# Nanobody variants against a WGR domain-containing protein

Target, a WGR domain-containing protein: MSGFWNYRVIYCEGKDNESALYQIHEVEYNINGKVTNWSETGAAPFGHTIEELQADSDRLKSAFEKPVLKVVRKQRGYELVEVETGEEAYAEPPTALKG

Starting nanobody, numbered sequentially along the chain: EVQLLESGGGLVQPGGSLRLSCAASGRTSSISTMGWFRQAPGKGREFVATISRSGEFIYYGDSVKGRFTISRDNSKNTAYLQMNSLRAEDTAVYYCAAAEGIIADLEDEEGYNYWGQGTQVTVSS

Co-folded model of the target and the binder:
């Protein structure tokens, strides 16, 4: 089982004359709810039908229901942490993956 | 689909330099992270370096930090590894790897979606 994913808001501090910004990114998790990877650029809603596009747009909006994240550097890579608490990002695995 | 092709390997004396290239072709817009692993004779594959599309996320393995520099040219879909102050222990097959996102554990081979065939680097007097 490869895990699951959701949309999360990621805060990116500015660098090299670029302003800081917030974007919604795809974030992937293993079966224990720990982040494994995320999209580098912001997501746009997508669908093969108008109904799928609308559903994806609603899914994007759900990112605002969860804490804003930021990237921090670790010894072996990177970690997404909550901006306000500093705690590692986590997502509750879907019931189908908890077995 | 993405294909990765390494070039620039060869034989070099200790203390010398080489520059490896990894050209990506195919659906290259899906690539975010590009990097290098290496495998020396009788050893497992070792992480060398990675760079994100923006250049914001760069990371080096401890054994090469300060001697190797990773870069990329997005207009050519190509990543480069400048290898300076080469040592005998740098002898290995060097593999280009790529991923569609930013990987939390950059040294985990399973996080990379695409792999090249490898190019041999031999450091010998």
């Amino acid at each position: 089982m490869s895990g699951f994913w959701n949309y999360r808001v990621i805060y990116c501090e500015g660098k090299d004359n670029e302003s800081a910004l917030y974007q919604i990114h795809e974030v992937e998790y293993n079966i224990n709810g720990k982040v494994t990877n995320w999209s580098e650029t912001g997501a746009a809603p997508f669908g093969h039908t108008i109904e799928e596009l609308q559903a994806d747009s609603d899914r994007l909006k759900s990112a605002f229901e969860k804490p804003v994240l930021k990237v921090v550097r670790k010894q072996r890579g990177y970690e997404l942490v909550e901006v306000e608490t500093g705690e590692e990002a986590y997502a509750e695995p879907p019931t189908a993956l908890k077995g | 689909e993405v294909q990765l092709l390494e070039s620039g390997g060869g034989l070099v004396q200790p203390g010398g330099s080489l520059r490896l290239s990894c050209a990506a072709s195919g659906r290259t817009s899906s690539i975010s992270t590009m990097g290098w692993f290496r495998q020396a004779p009788g050893k497992g594959r070792e992480f060398v370096a990675t760079i994100s599309r923006s250049g914001e996320f760069i990371y080096y393995g401890d054994s090469v930090k300060g001697r190797f520099t990773i870069s990329r040219d997005n207009s050519k879909n190509t990543a480069y590894l400048q290898m300076n102050s080469l040592r005998a222990e740098d002898t290995a097959v060097y593999y280009c790897a790529a991923a569609e996102g930013i990987i939390a554990d950059l040294e985990d081979e399973e996080g990379y979606n695409y792999w090249g065939q490898g190019t041999q680097v031999t450091v010998s007097s």

None of these binders was made or assayed, and all structures and effects on binding are computed predictions.

## The CDR3 contact with target R76, and CDR2 position 52

D105Y, in CDR3 of the starting design, was predicted to be damaging. Binder D105 had formed a salt bridge with R76, in a target loop, whereas the tyrosine only grazed target V35 and T36. Binder E107 also stopped packing against R76. The ring thus appeared to give up a charge pair without finding a surface to lie against, and the starting design remained the running best.

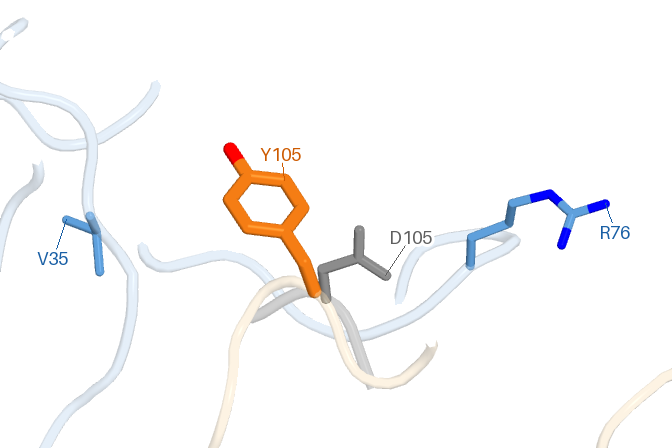
D105Y with target V35 and R76, showing the old side chain in gray, the new one in orange and the target's residues in blue. Each close-up shows one of several predicted models, with close polar atoms joined by dashes; the text goes by what most predictions agree on, which may be fewer bonds.

S52P, in CDR2, was predicted to be tolerated, with no appreciable change. Neither serine nor proline made a lasting contact with the target in this comparison. Elsewhere, binder E110 came to pack against target N30 and binder N113 formed a hydrogen bond to target E28, but these additions brought no net benefit. The edit was not kept.

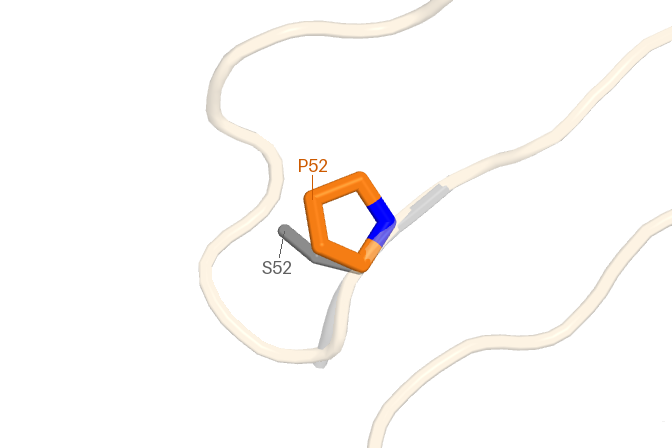
S52P, with the old binder laid onto the new pose and no target residue near enough to be drawn.

The CDR3 edit L106F was predicted to be tolerated, leaving the design about level with the running best. Binder L106 had made a main-chain hydrogen bond with target R76 and packed against G77. Phenylalanine preserved both and extended the packing to target R76 and Y78. The wider contact gave no advantage, which suggested that extra bulk was of little value here, and leucine was retained.

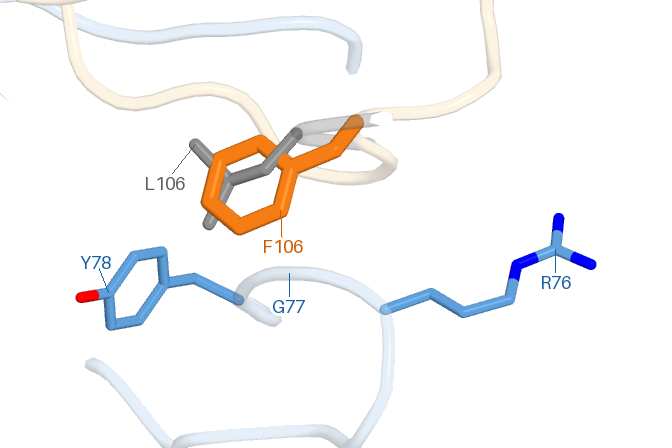
L106F beside target R76, G77 and Y78.

## CDR3 along the target strand around W38

For I102D, the prediction was a severely damaging effect. Binder I102 had paired its backbone with that of target W38, while its side chain packed against W38, E40 and Y78. With aspartate, no reliable bound arrangement was obtained, so the new contacts could not be described. A plausible explanation was that a carboxylate suited neither the aromatic rings nor the negative charge of E40. The variant was discarded.

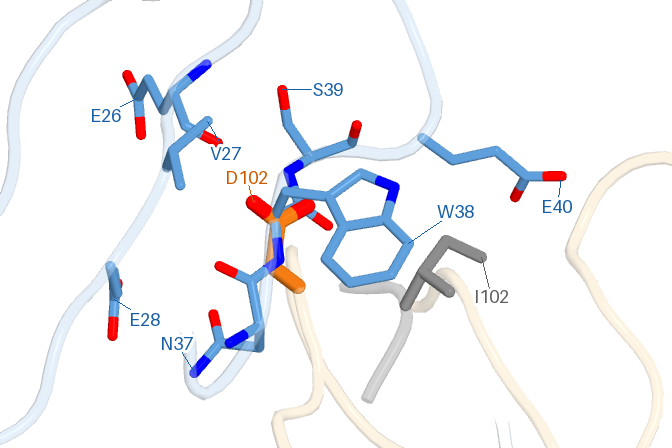
The I102D variant laid onto the earlier design's pose, with target E26, V27, E28, N37, W38, S39 and E40.

I103Y, at the next position, was predicted to be severely damaging. Binder I103 had made only marginal contact with target T36, N37 and Y78, yet the tyrosine variant could not be placed on the target with confidence. Those light contacts did not explain so large an effect. Position 103 lies between binder I102 and A104, both of which hydrogen-bonded to the target backbone, so a large ring may have disturbed that segment. Isoleucine stayed.

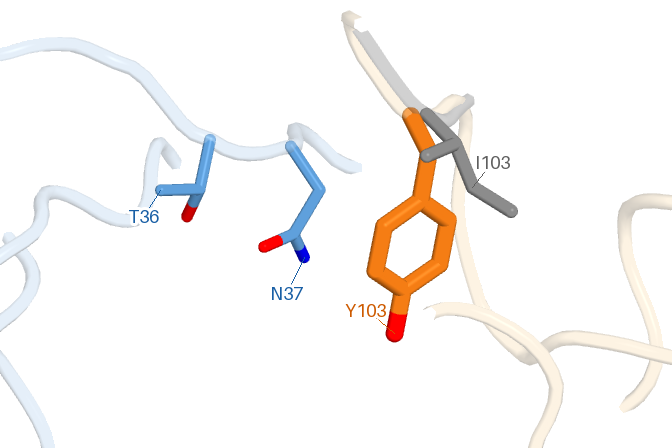
I103Y next to target T36 and N37.

I102V was predicted to be tolerated, with essentially no gain or loss. Valine reproduced the backbone pairing with target W38 and the packing against W38, E40 and Y78, and a hydrogen bond appeared between binder N113 and target E28. Valine is one carbon smaller than isoleucine but is likewise nonpolar and branched at the β-carbon, a shape that favors an extended backbone. These shared properties seemed sufficient for the site. The starting design was still the running best.

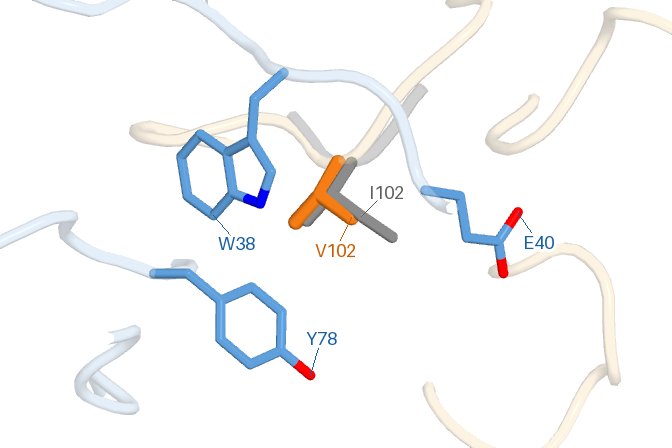
I102V with target W38, E40 and Y78.

G101M was predicted to be advantageous. Having no side chain, binder G101 had only brushed target W38. Methionine packed against target E26, E28, N37 and W38, all of which lie in strands. Its long, flexible, uncharged side chain can fit against both an aromatic ring and the carbon portions of polar residues, and it probably covered surface that glycine had left unused. This variant became the running best.

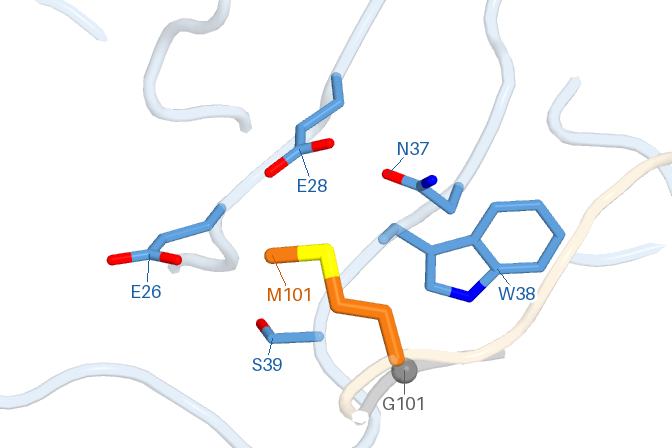
G101M among target E26, E28, N37, W38 and S39.

## The flanks of CDR3 and the CDR2 edge

Added to the M101 design, G111R was predicted to be advantageous. Binder G111 had no persistent contact with the target, whereas arginine packed against target T36. In CDR2, binder E56 gained a salt bridge with target K15, and binder Y59 gained packing against target R73. No salt bridge was seen for the arginine itself, so the benefit may have come from its reach, from the accompanying shifts in CDR2, or from both. The running best now carried G101M/G111R.

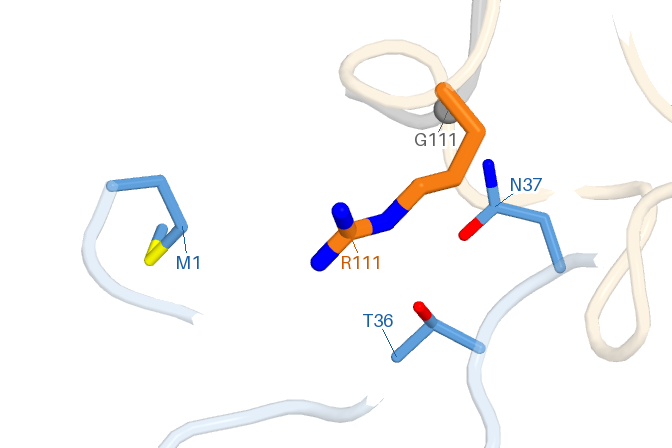
G111R with target M1, T36 and N37.

The charge reversal E100R, in CDR3, was predicted to be tolerated and made no clear difference. Neither side chain engaged the target steadily, which probably explained the indifference to charge at this position. The salt bridge between binder E56 and target K15 disappeared without an evident penalty. The edit was not carried forward.

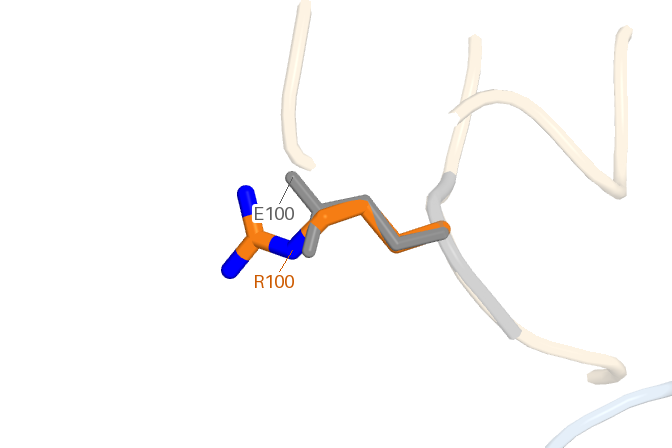
E100R, with no target residue close enough to be shown.

In CDR2, I58H was predicted to be tolerated, performing much like the running best. The backbone of binder I58 had hydrogen-bonded to target R73 and Y78, and with histidine only the bond to Y78 remained. The variant also lost the salt bridge from binder E56 to target K15 and the packing of binder Y59 against target G77. These losses did not account for the unchanged outcome, although a position that binds through its backbone may be fairly permissive of side chains. I58 was kept.

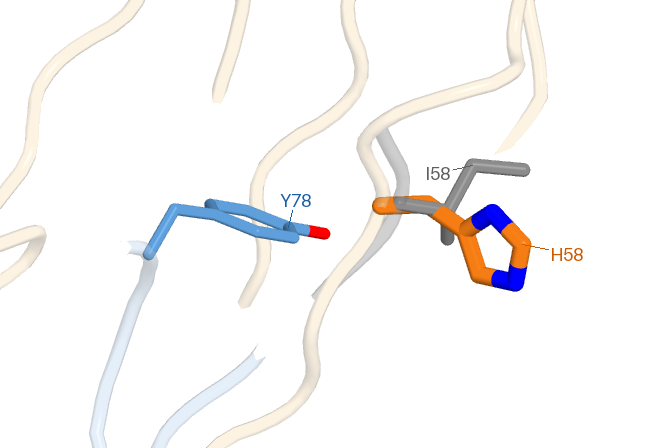
I58H beside target Y78.

## The CDR3 segment facing target T36 to E40

I102S was predicted to be severely damaging to the G101M/G111R design. Serine kept the backbone pairing and packing with target W38 but lost isoleucine's packing against E40. The surroundings of target E40 also changed: its hydrogen bonds with binder S52 and with the backbones of binder R53 and S54 were lost. New packing from binder S32 and a salt bridge from R53, both to E40, did not compensate. A nonpolar side chain at 102 therefore seemed to help hold E40 against CDR2, and the variant was dropped.

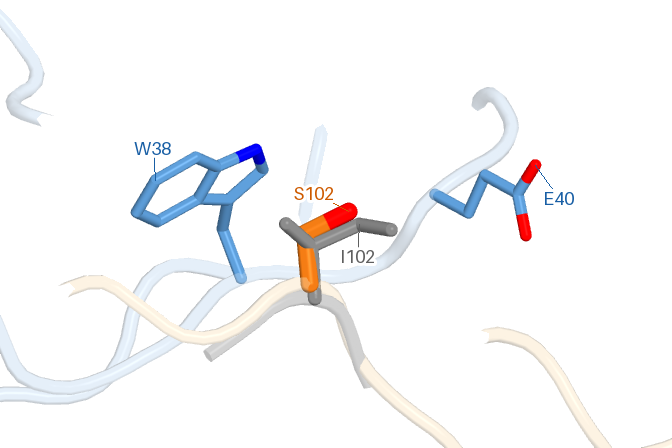
I102S with target W38 and E40.

When I103Y was introduced into the G101M/G111R design, it was predicted to be severely damaging. This time the contacts could be examined, and tyrosine packed against target N37 where isoleucine had only skimmed T36, N37 and Y78. However, binder A104 lost its packing against target T36, binder Y59 lost its packing against target Q75, and binder E56 no longer paired with target K15. The ring may have made its own contact by displacing its neighbors, which would also fit the earlier result with this edit. The running best was unchanged.

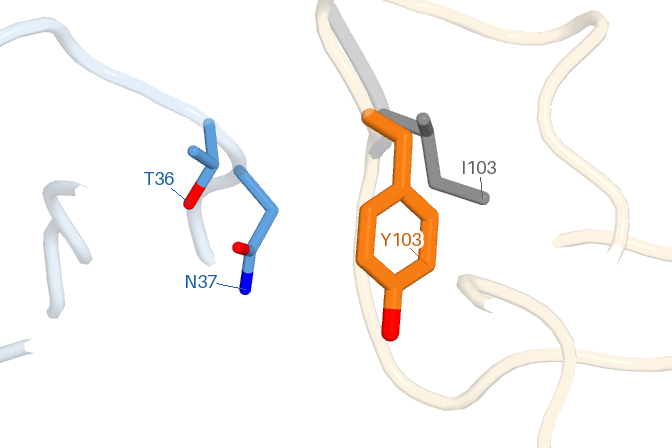
I103Y in the G101M/G111R design, with target T36 and N37.

## Around target R76 and the W38 and Y78 rings

The paired CDR3 edits L106V/E107G were predicted to be advantageous. In the running best, binder L106 packed against target G77 and Y78 but no longer showed the starting design's main-chain hydrogen bond with R76. With valine, that bond was present along with the packing. Glycine at 107 gave up the glutamate's salt bridge with target R76 and made no stable contact. Binder E56 also lost its salt bridge with target K15, and binder Y59 its packing against target Q75.

A smaller side chain followed by a flexible glycine may have let the loop settle against the target backbone, but neither edit was tried alone, so neither could be credited individually. Both were carried into the new running best.

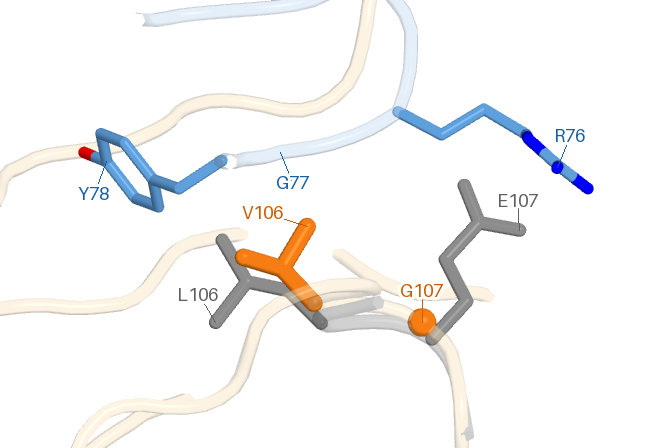
L106V/E107G with target R76, G77 and Y78.

F57L/D105E, combining edits in CDR2 and CDR3, was predicted to be tolerated, with no net change. Leucine at binder position 57 packed against target V71 and Y78 as phenylalanine had, suggesting that this patch could accept an aliphatic group in place of a ring. Binder D105 by now lay only loosely against target T36 and R76, and glutamate made similarly faint contact with K34 and R76. Like charges also drew close, binder E56 to target E18 and binder K65 to target R73. Neither edit was adopted.

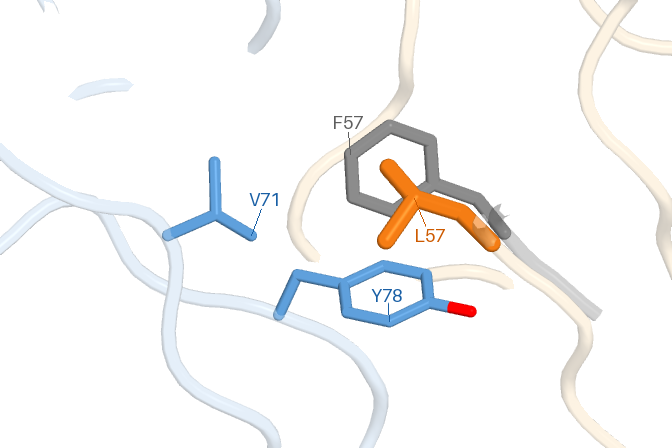
F57L, from the F57L/D105E variant, with target V71 and Y78.

I102H was predicted to be damaging. Like isoleucine, histidine paired its backbone with target W38 and packed against W38 and E40. Even so, the hydrogen bonds to target E40 from binder S52, R53 and S54 were lost, while binder S32 gained packing against it. The pattern resembled that of I102S and suggested that a flat, polar ring could fill the site without supporting the neighboring CDR2 contacts. Isoleucine was retained.

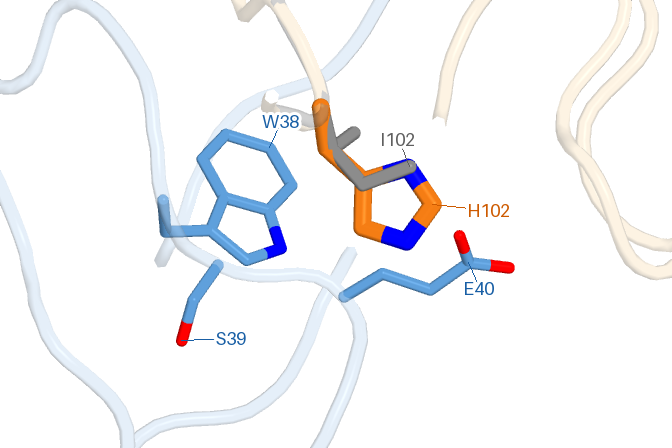
I102H with target W38, S39 and E40.

On its own, D105E was predicted to be tolerated, matching the running best. Aspartate had made only slight contact with target T36 and R76, and glutamate only with R76. The longer side chain preserved the negative charge but did not restore the starting design's salt bridge, consistent with this position having become peripheral. The edit was not kept.

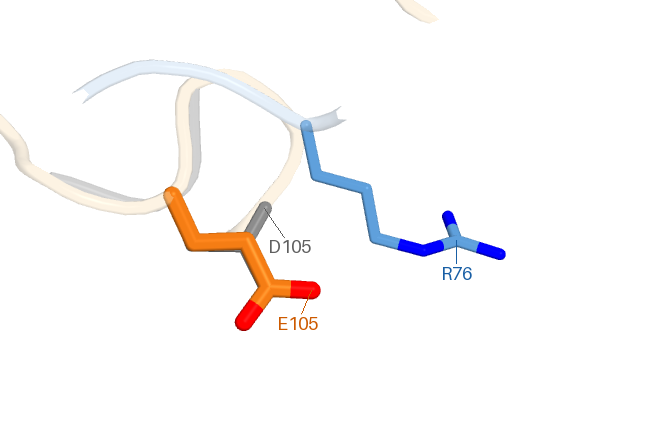
D105E near target R76.

## The resulting interface

The best design overall carried G101M/L106V/E107G/G111R. It was predicted to bind far better than the starting nanobody, and its interface was modelled with confidence.

Final nanobody: EVQLLESGGGLVQPGGSLRLSCAASGRTSSISTMGWFRQAPGKGREFVATISRSGEFIYYGDSVKGRFTISRDNSKNTAYLQMNSLRAEDTAVYYCAAAEMIIADVGDEERYNYWGQGTQVTVSS

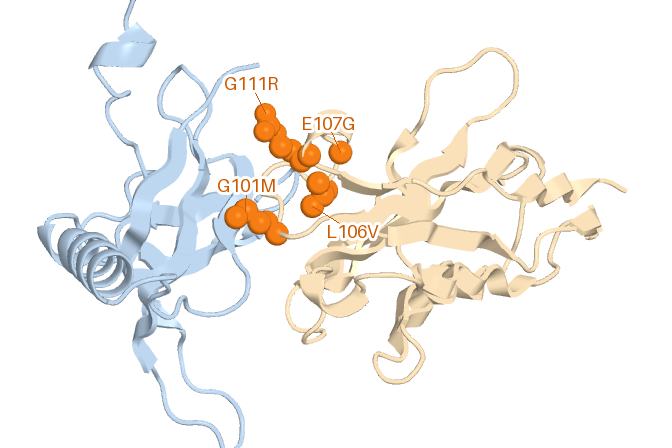
The whole final complex, with the target in pale blue, the binder in pale orange and the side chains that differ from the start as orange spheres.

The predictions favored a CDR3 that paired its backbone with the target: binder 102 with W38, 104 with T36 and Y78, and 106 with R76. Position 102 called for a branched, nonpolar side chain, either isoleucine or valine. A long, uncharged methionine at 101 covered target E28 and N37 to S39, and arginine at 111 reached target T36. Valine at 106 together with glycine at 107 was preferred to the original pair, despite the loss of a salt bridge.

The other loops completed the modelled interface. Binder S32, S52, R53 and S54 hydrogen-bonded to target E40, and a hydrophobic residue at 57 lay against target V71 and Y78. The backbone of binder I58 bonded to target R73 and Y78, while binder Y59, which was never varied, packed and hydrogen-bonded along target R73 to Y78.

The predictions argued against polar or charged side chains at 102 and against tyrosine at 103, even though the original isoleucine there scarcely touched the target. At 105, either acidic residue served, whereas tyrosine was disfavored in the starting design. Added bulk was favored at 101 and 111, where it replaced glycine and reached new target surface, but it offered no advantage at 106.